# Tuning a minibinder against ribosomal protein L7ae

The target is 50S ribosomal protein L7ae.

Target sequence: MSSSGNSSPSKNSFLPPKSRRRMRMTNKALSNLGMAMRAGKVITGDETVLKAVRQGKARLVLVAADASDNTKKKYRDKCSSYGVPLAEAFTRDSLGQALGKEERVIVAITDSGFANMIRGQLSQNTEVEYID

Starting binder: NEMLERMEETLDKQIDIVQAIFFFYYGLYFGPKYSPLLSEEEKEEIMEKMNTLLDIYQVLTNMKREVQEAMQ

In silico complex, binder last:
């Protein structure tokens, strides 16, 4: 196989469907959340997550973006008070589905490695997009 | 049906394998024993492998959900 060295290879393959590019970036963080759950590093439930935040066990809290404004404010205030990072992302359905459960409004990641990966993946989603 | 049940069992095994491999690389990248021994290039390669495994995991879990819905 010889290389021309001048430019990228020709476009012999079809582009993937437009509708799948944005979901891929969003799905990576949800996939990682599911992996964290299988590793026993995810807590869910209102009182359980608040307790983990107060106890310093929560490394990242996710609140569903389609939760009410009052709910989002509640968790923003609590997490801010205890110095816990919070992200408002995904829907209640997608959070529940990632965990293999019903709808979930609130989840906490208790492991710093998973939390760091998921934060980075969320940041890439907001800065890099492939429009569907 | 019997085919759908066998498909779900196969997907479960594949998901378990992907998780095991992911956790192996996770331990290398984040664990205190080997992480300090890795070069920046080796860390980037391991992170890329973990990201690939997350993509595979997503495909497998989507397929499992579709099989489960077909069995309803």
């Amino acid at each position: 196989m010889s290389s021309s060295g001048n430019s990228s290879p020709s476009k012999n393959s079809f582009l993937p469907p437009k509708s799948r590019r944005r979901m891929r970036m969003t799905n990576k963080a949800l996939s990682n959340l599911g992996m964290a759950m299988r590793a026993g590093k995810v807590i869910t439930g209102d009182e359980t997550v608040l307790k983990a935040v107060r106890q310093g066990k929560a490394r990242l809290v996710l609140v569903a973006a389609d939760a009410s404004d009052n709910t989002k404010k509640k968790y923003r205030d609590k997490c801010s008070s205890y110095g816990v990072p919070l992200a408002e992302a995904f829907t209640r359905d997608s959070l529940g589905q990632a965990l293999g459960k019903e709808e979930r409004v609130i989840v906490a990641i208790t492991d710093s490695g998973f939390a760091n990966m998921i934060r980075g993946q969320l940041s890439q989603n907001t800065e890099v997009e492939y429009i569907d | 049906n019997e085919m759908l049940e066998r498909m779900e069992e196969t997907l479960d095994k594949q998901i378990d394998i992907v998780q095991a491999i992911f956790f192996f690389y996770y331990g290398l990248y984040f664990g205190p024993k080997y992480s300090p021994l890795l070069s920046e290039e080796e860390k980037e390669e391991i992170m890329e492998k973990m990201n690939t495994l997350l993509d595979i995991y997503q495909v497998l879990t989507n397929m499992k959900r579709e099989v489960q819905e077909a069995m309803q």

All structures and outcomes here are computed, so predictions rather than measurements settle each comparison.

## 1. Is the I15F+Q58L variant predicted to bind more strongly?

Yes, it appears to, and it becomes the baseline. Binder position 15 only grazes target Arg38, before and after. On helix 2, Gln58 rests against target Asn27, whereas Leu58 just brushes Asn27 and Ser31. These contacts don't explain the gain, and neither mutation can be credited alone.

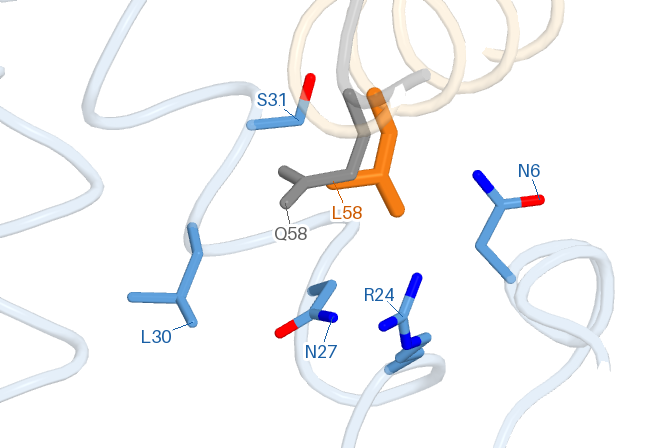
Q58L, with the old side chain gray, the new one orange, and target residues including Asn27 and Ser31 blue. Here and below, any dashes link polar atoms that lie close in one sampled model; only those that persist from model to model count as bonds in the text.

## 2. Is predicted binding impaired by N62H?

Yes, it is impaired, so the baseline stays. Asn62 on binder helix 2 lightly touches target Arg24, while histidine finds no lasting partner. So faint a contact hardly explains the loss.

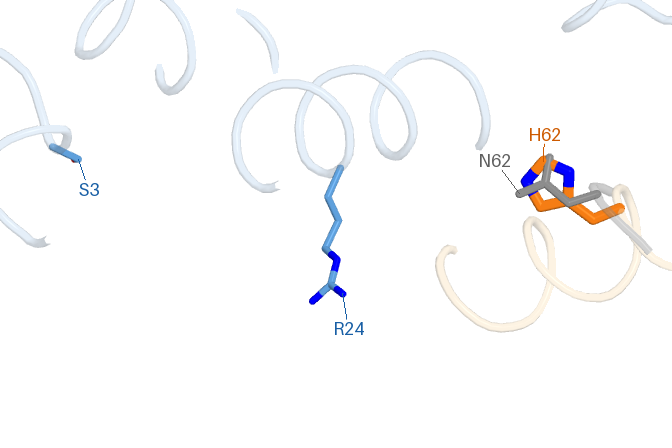
N62H with target Ser3 and Arg24.

## 3. Does L54Q enhance modelled binding?

No, it sharply reduces it. Leu54 on binder helix 2 nestles among target Lys28, Ser31, Asn32 and Met35, with a backbone hydrogen bond to Ser31. Glutamine keeps only Lys28 and adds a hydrogen bond to target Gln121, apparently a poor trade for snug nonpolar packing.

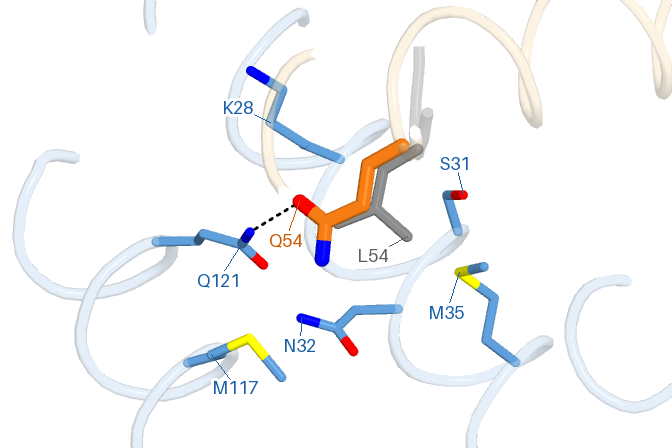
L54Q with target Lys28, Ser31, Asn32, Met35 and Gln121.

## 4. Is the Y57F variant predicted to bind more strongly?

Yes, it appears stronger, and Y57F joins the baseline. Removing the hydroxyl from this helix 2 residue costs a hydrogen bond to target Arg38. The ring still lies against target Ser31, Met35 and Arg38, and now meets Gly34 too. Glycine has no side chain, which may leave a shallow seat for a plain aromatic ring.

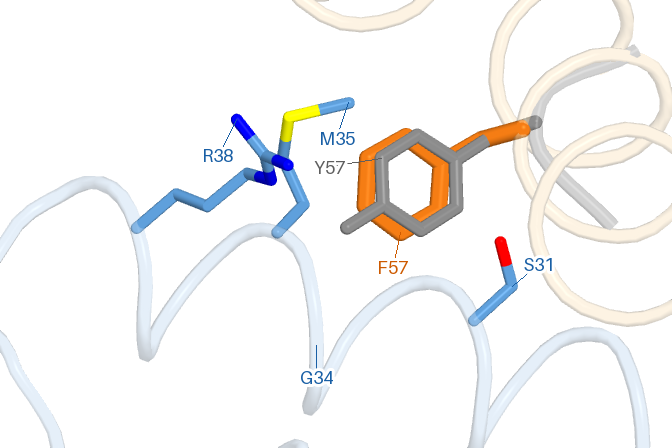
Y57F with target Ser31, Gly34, Met35 and Arg38.

## 5. Is computed binding impaired by F22E+Y26R?

Yes, severely. On binder helix 1, Phe22 covers target Met35, Phe114 and Met117, while Tyr26 leans on target Gly113 and Phe114 and hydrogen-bonds to Asp111. The variant cannot be placed reliably on the target. Charges probably suit this greasy patch badly, though the two effects can't be separated.

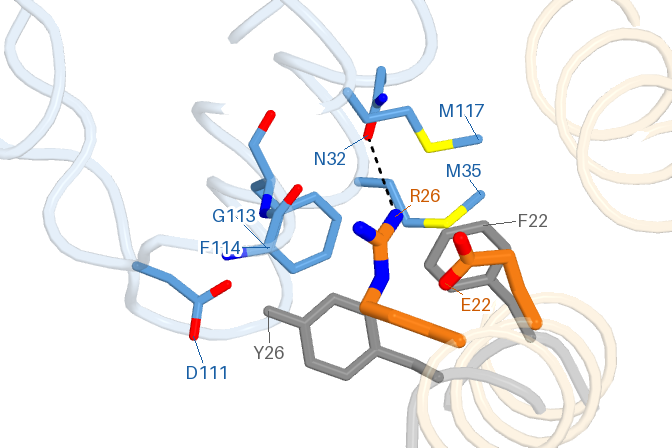
F22E+Y26R with target Met35, Asp111, Gly113, Phe114 and Met117.

## 6. Does Q19S enhance predicted binding?

Yes, it does, and Q19S is carried forward. Like glutamine, serine at this helix 1 position touches target Met35 and hydrogen-bonds to Arg38, though it no longer packs against that arginine. Elsewhere, binder Arg65 gains contact with target Gln97. The shorter side chain may supply the bond with less crowding.

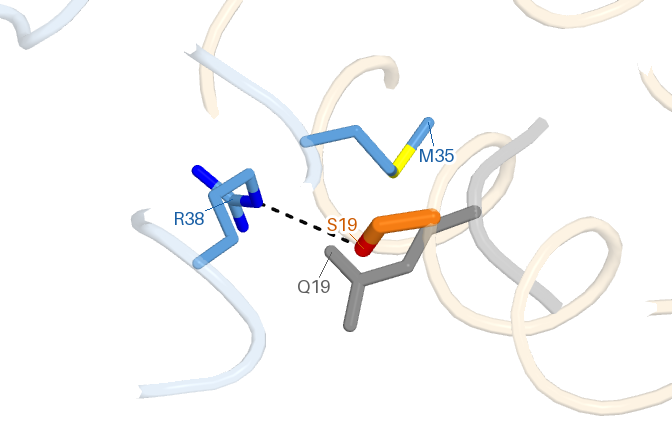
Q19S with target Met35 and Arg38.

## 7. Is the F23D+L54A variant expected to bind more strongly?

No, it appears to bind more weakly. Phe23 on binder helix 1 lies across target Met35, Arg38 and Ala39, whereas aspartate holds no steady contact. Binder Ala54 loses target Lys28 and the backbone bond to Ser31. The binder shifts, and new hydrogen bonds from its Asn51 and Asp55 seem unable to replace the lost packing.

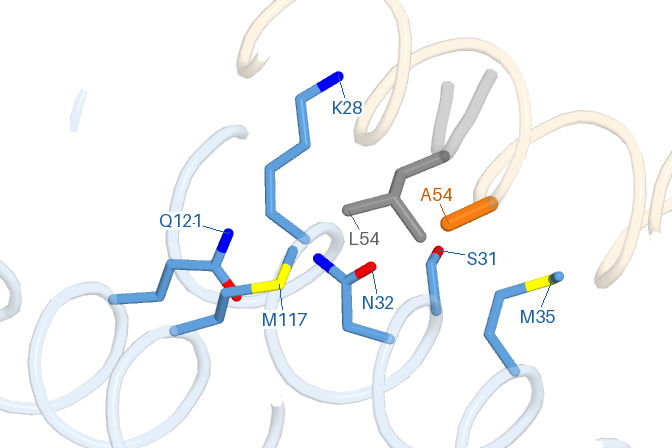
L54A with target Lys28, Ser31, Asn32 and Met35.

## 8. Is modelled binding impaired by L54A+F57M?

Yes, heavily. Binder Ala54 reaches only target Ser31 and Asn32, and binder Met57 only target Met35. The binder moves, and its Asp55 loses a salt bridge to target Lys28. Trimming both side chains probably leaves helix 2 poorly seated.

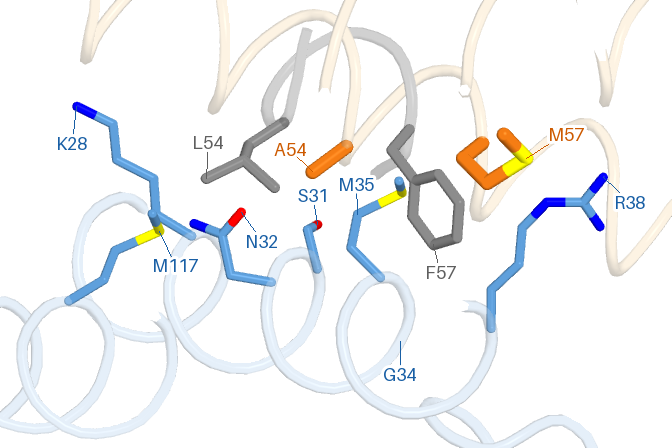
L54A+F57M with target Lys28, Ser31, Asn32, Gly34, Met35 and Arg38.

## 9. Does T61K enhance computed binding?

No, it is essentially unaltered, and the baseline keeps Thr61. This helix 2 threonine skims target Gln97, while the longer lysine hydrogen-bonds to the backbone of target Gln97 and Ala98. Packing lost at binder Ser19, Phe57 and Arg65 may cancel the benefit.

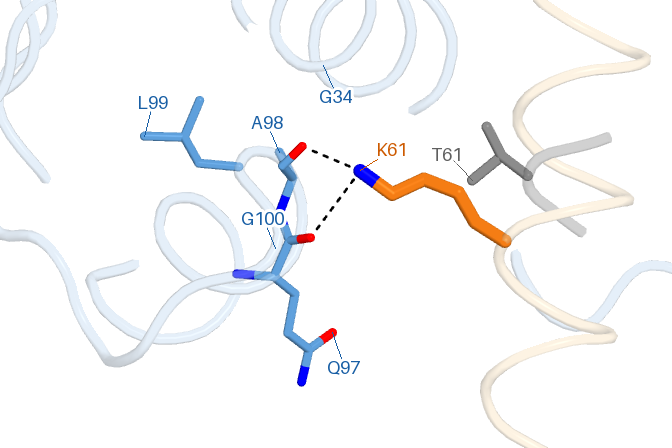
T61K with target residues including Gln97 and Ala98.

## 10. Is the L54R variant predicted to bind more strongly?

No, it appears far weaker. Leucine fits closely against the target helix bearing Ser31 and Met35, but with arginine no dependable arrangement emerges. A long, charged side chain is probably hard to bury here.

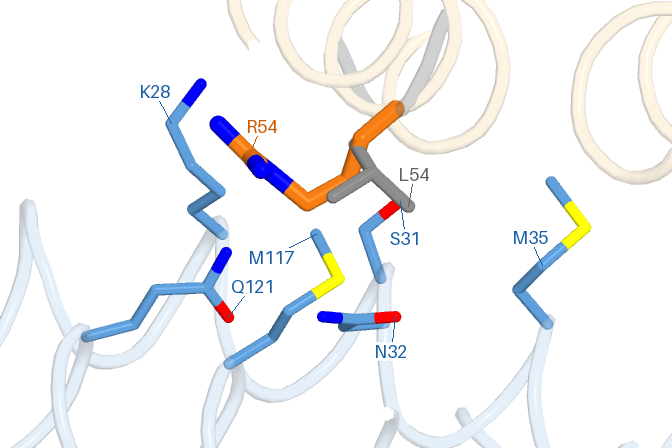
L54R laid onto the baseline's pose, with target Lys28, Ser31, Asn32 and Met35.

## 11. Is predicted binding impaired by L54I?

Yes, even this conservative mutation impairs it. Isoleucine keeps target Ser31 and Asn32 but loses Lys28 and Met35, and binder Ser19, Phe57 and Leu58 also give up contacts. Isoleucine branches closer to the backbone than leucine, so shape seems to matter alongside hydrophobicity.

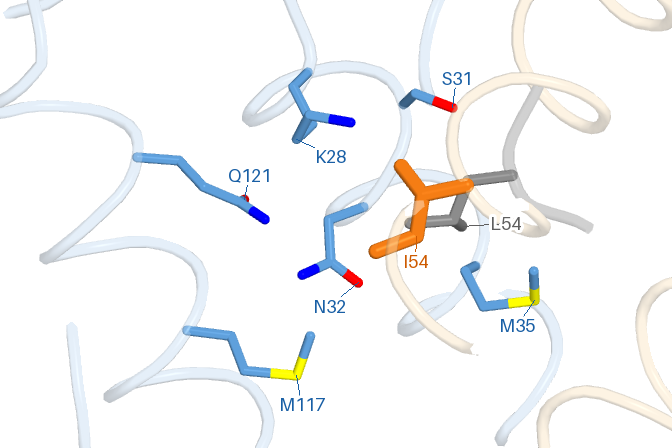
L54I with target Lys28, Ser31, Asn32 and Met35.

## 12. Does F30M enhance modelled binding?

No, it reduces it. Phe30 on binder helix 1 spans target Gly113 and Met117, while methionine reaches only Gly113. Binder Phe22 also loses Met117, although binder Tyr26 picks it up. A flexible chain may cover this surface less well than a ring.

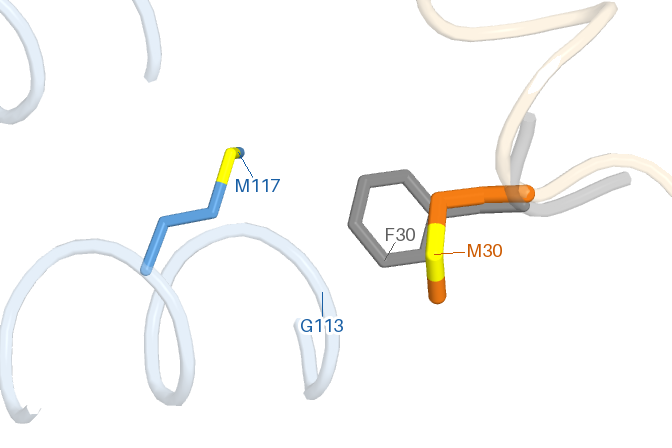
F30M with target Gly113 and Met117.

## 13. Is the L54H variant expected to bind more strongly?

No, it appears much weaker. The modelled complex is too uncertain to show what replaces leucine's contacts. A rigid, polar ring plausibly fits badly among target Lys28, Ser31, Asn32 and Met35.

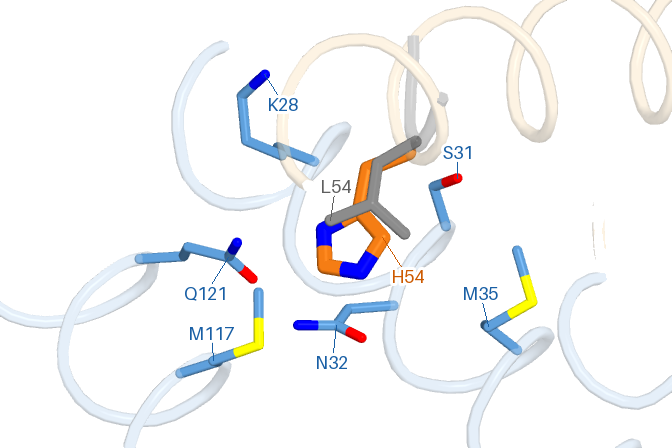
L54H laid onto the baseline's pose, with target Lys28, Ser31, Asn32 and Met35.

## 14. Is computed binding impaired by F30N?

Yes, it is impaired. Small, polar asparagine only brushes target Gly113 and Met117, where phenylalanine sits firmly. As with methionine, reduced coverage is the likely cause.

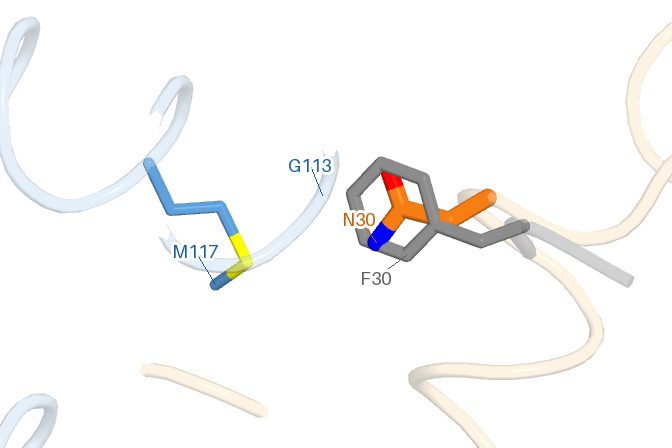
F30N with target Gly113 and Met117.

## 15. Does F30W enhance predicted binding?

No, it stays about the same, so Phe30 remains. Tryptophan keeps target Gly113 and Met117 and adds Asn116, with no evident benefit. This supports the idea that an aromatic ring spanning Gly113 and Met117 is enough.

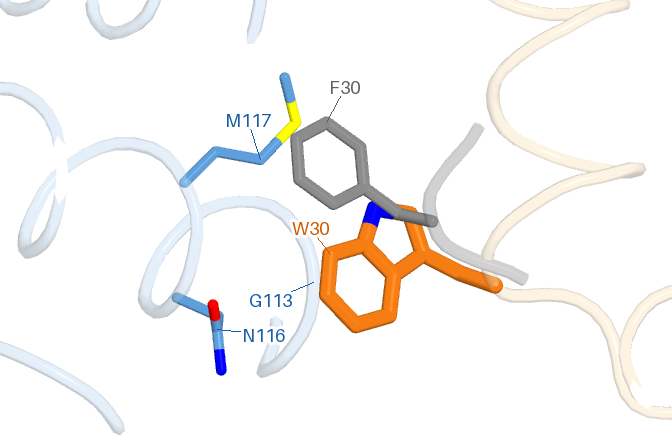
F30W with target Gly113, Asn116 and Met117.

## 16. Is the F23W variant predicted to bind more strongly?

No, it appears weaker. Tryptophan retains target Arg38 and Ala39 but loses Met35. The binder shifts, and its Ser19 also stops packing against Met35. The larger ring may not fit the original arrangement.

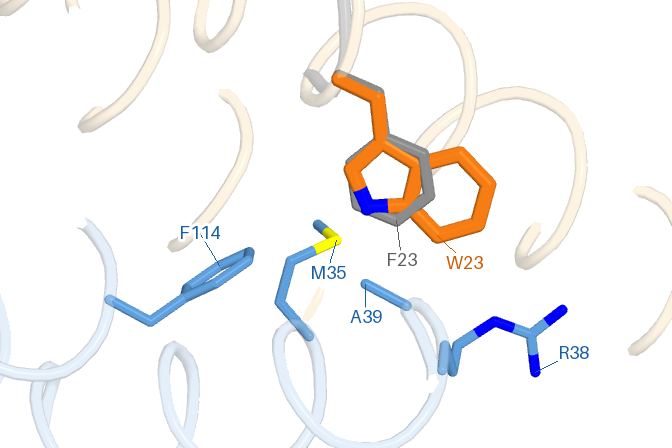
F23W with the old binder laid onto the new pose, beside target Met35, Arg38, Ala39 and Phe114.

## 17. Is modelled binding impaired by F22R+F57Q?

Yes, drastically, and no trustworthy pose remains. In the baseline, both rings meet target Met35, one from each binder helix. Charged and polar replacements probably disrupt that nonpolar core, though neither can be blamed alone.

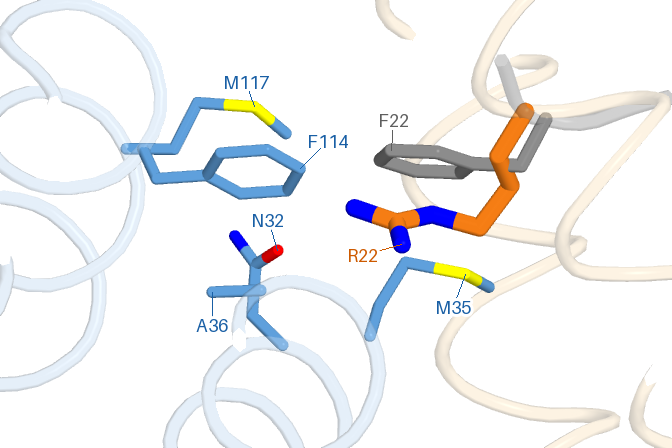
F22R laid onto the baseline's pose, with target Met35, Phe114 and Met117.

## 18. Does F57R enhance computed binding?

No, it reduces it. Arginine keeps target Gly34 but loses the ring's contacts with Ser31, Met35 and Arg38. Poorer packing is the likely cost, and a positive charge near target Arg38 may add to it.

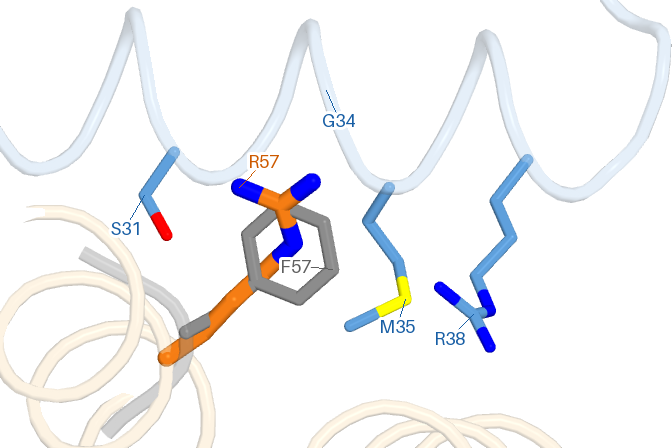
F57R with target Ser31, Gly34, Met35 and Arg38.

## What the predictions favor

The best design carries I15F+Q19S+Y57F+Q58L. Its interface is confidently modelled, and its predicted binding is far better than that of the starting binder.

Final binder: NEMLERMEETLDKQFDIVSAIFFFYYGLYFGPKYSPLLSEEEKEEIMEKMNTLLDIFLVLTNMKREVQEAMQ

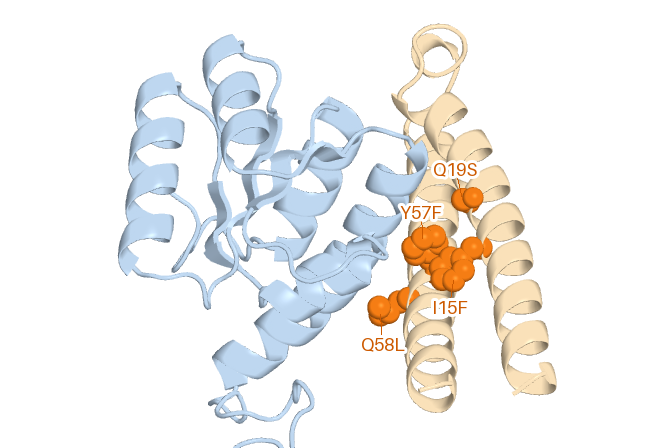
The final complex, with the target pale blue, the binder pale orange and the mutated side chains as orange spheres.

The predictions favor a closely fitted nonpolar core over target Met35, Phe114 and Met117. On binder helix 1, that means aromatic residues: Phe22 and Tyr26 (changed only in double mutants), phenylalanine rather than tryptophan at 23, and either of those rings at 30. On helix 2, Leu54 beats every replacement tried, and position 57 does best with phenylalanine.

Around the core, the favored design keeps polar links. Binder Asp16 and Asp55 form salt bridges with target Arg38 and Lys28, respectively, while binder Ser19, Tyr26 and Arg65 hydrogen-bond to target Arg38, Asp111 and Gln97. At 19, compact serine is preferred to glutamine. Binder Phe15 and Leu58 help as a pair, with their separate roles unknown.

The predictions argue against putting charged or polar side chains in the nonpolar core, shrinking its residues, or trading close packing for extra hydrogen bonds.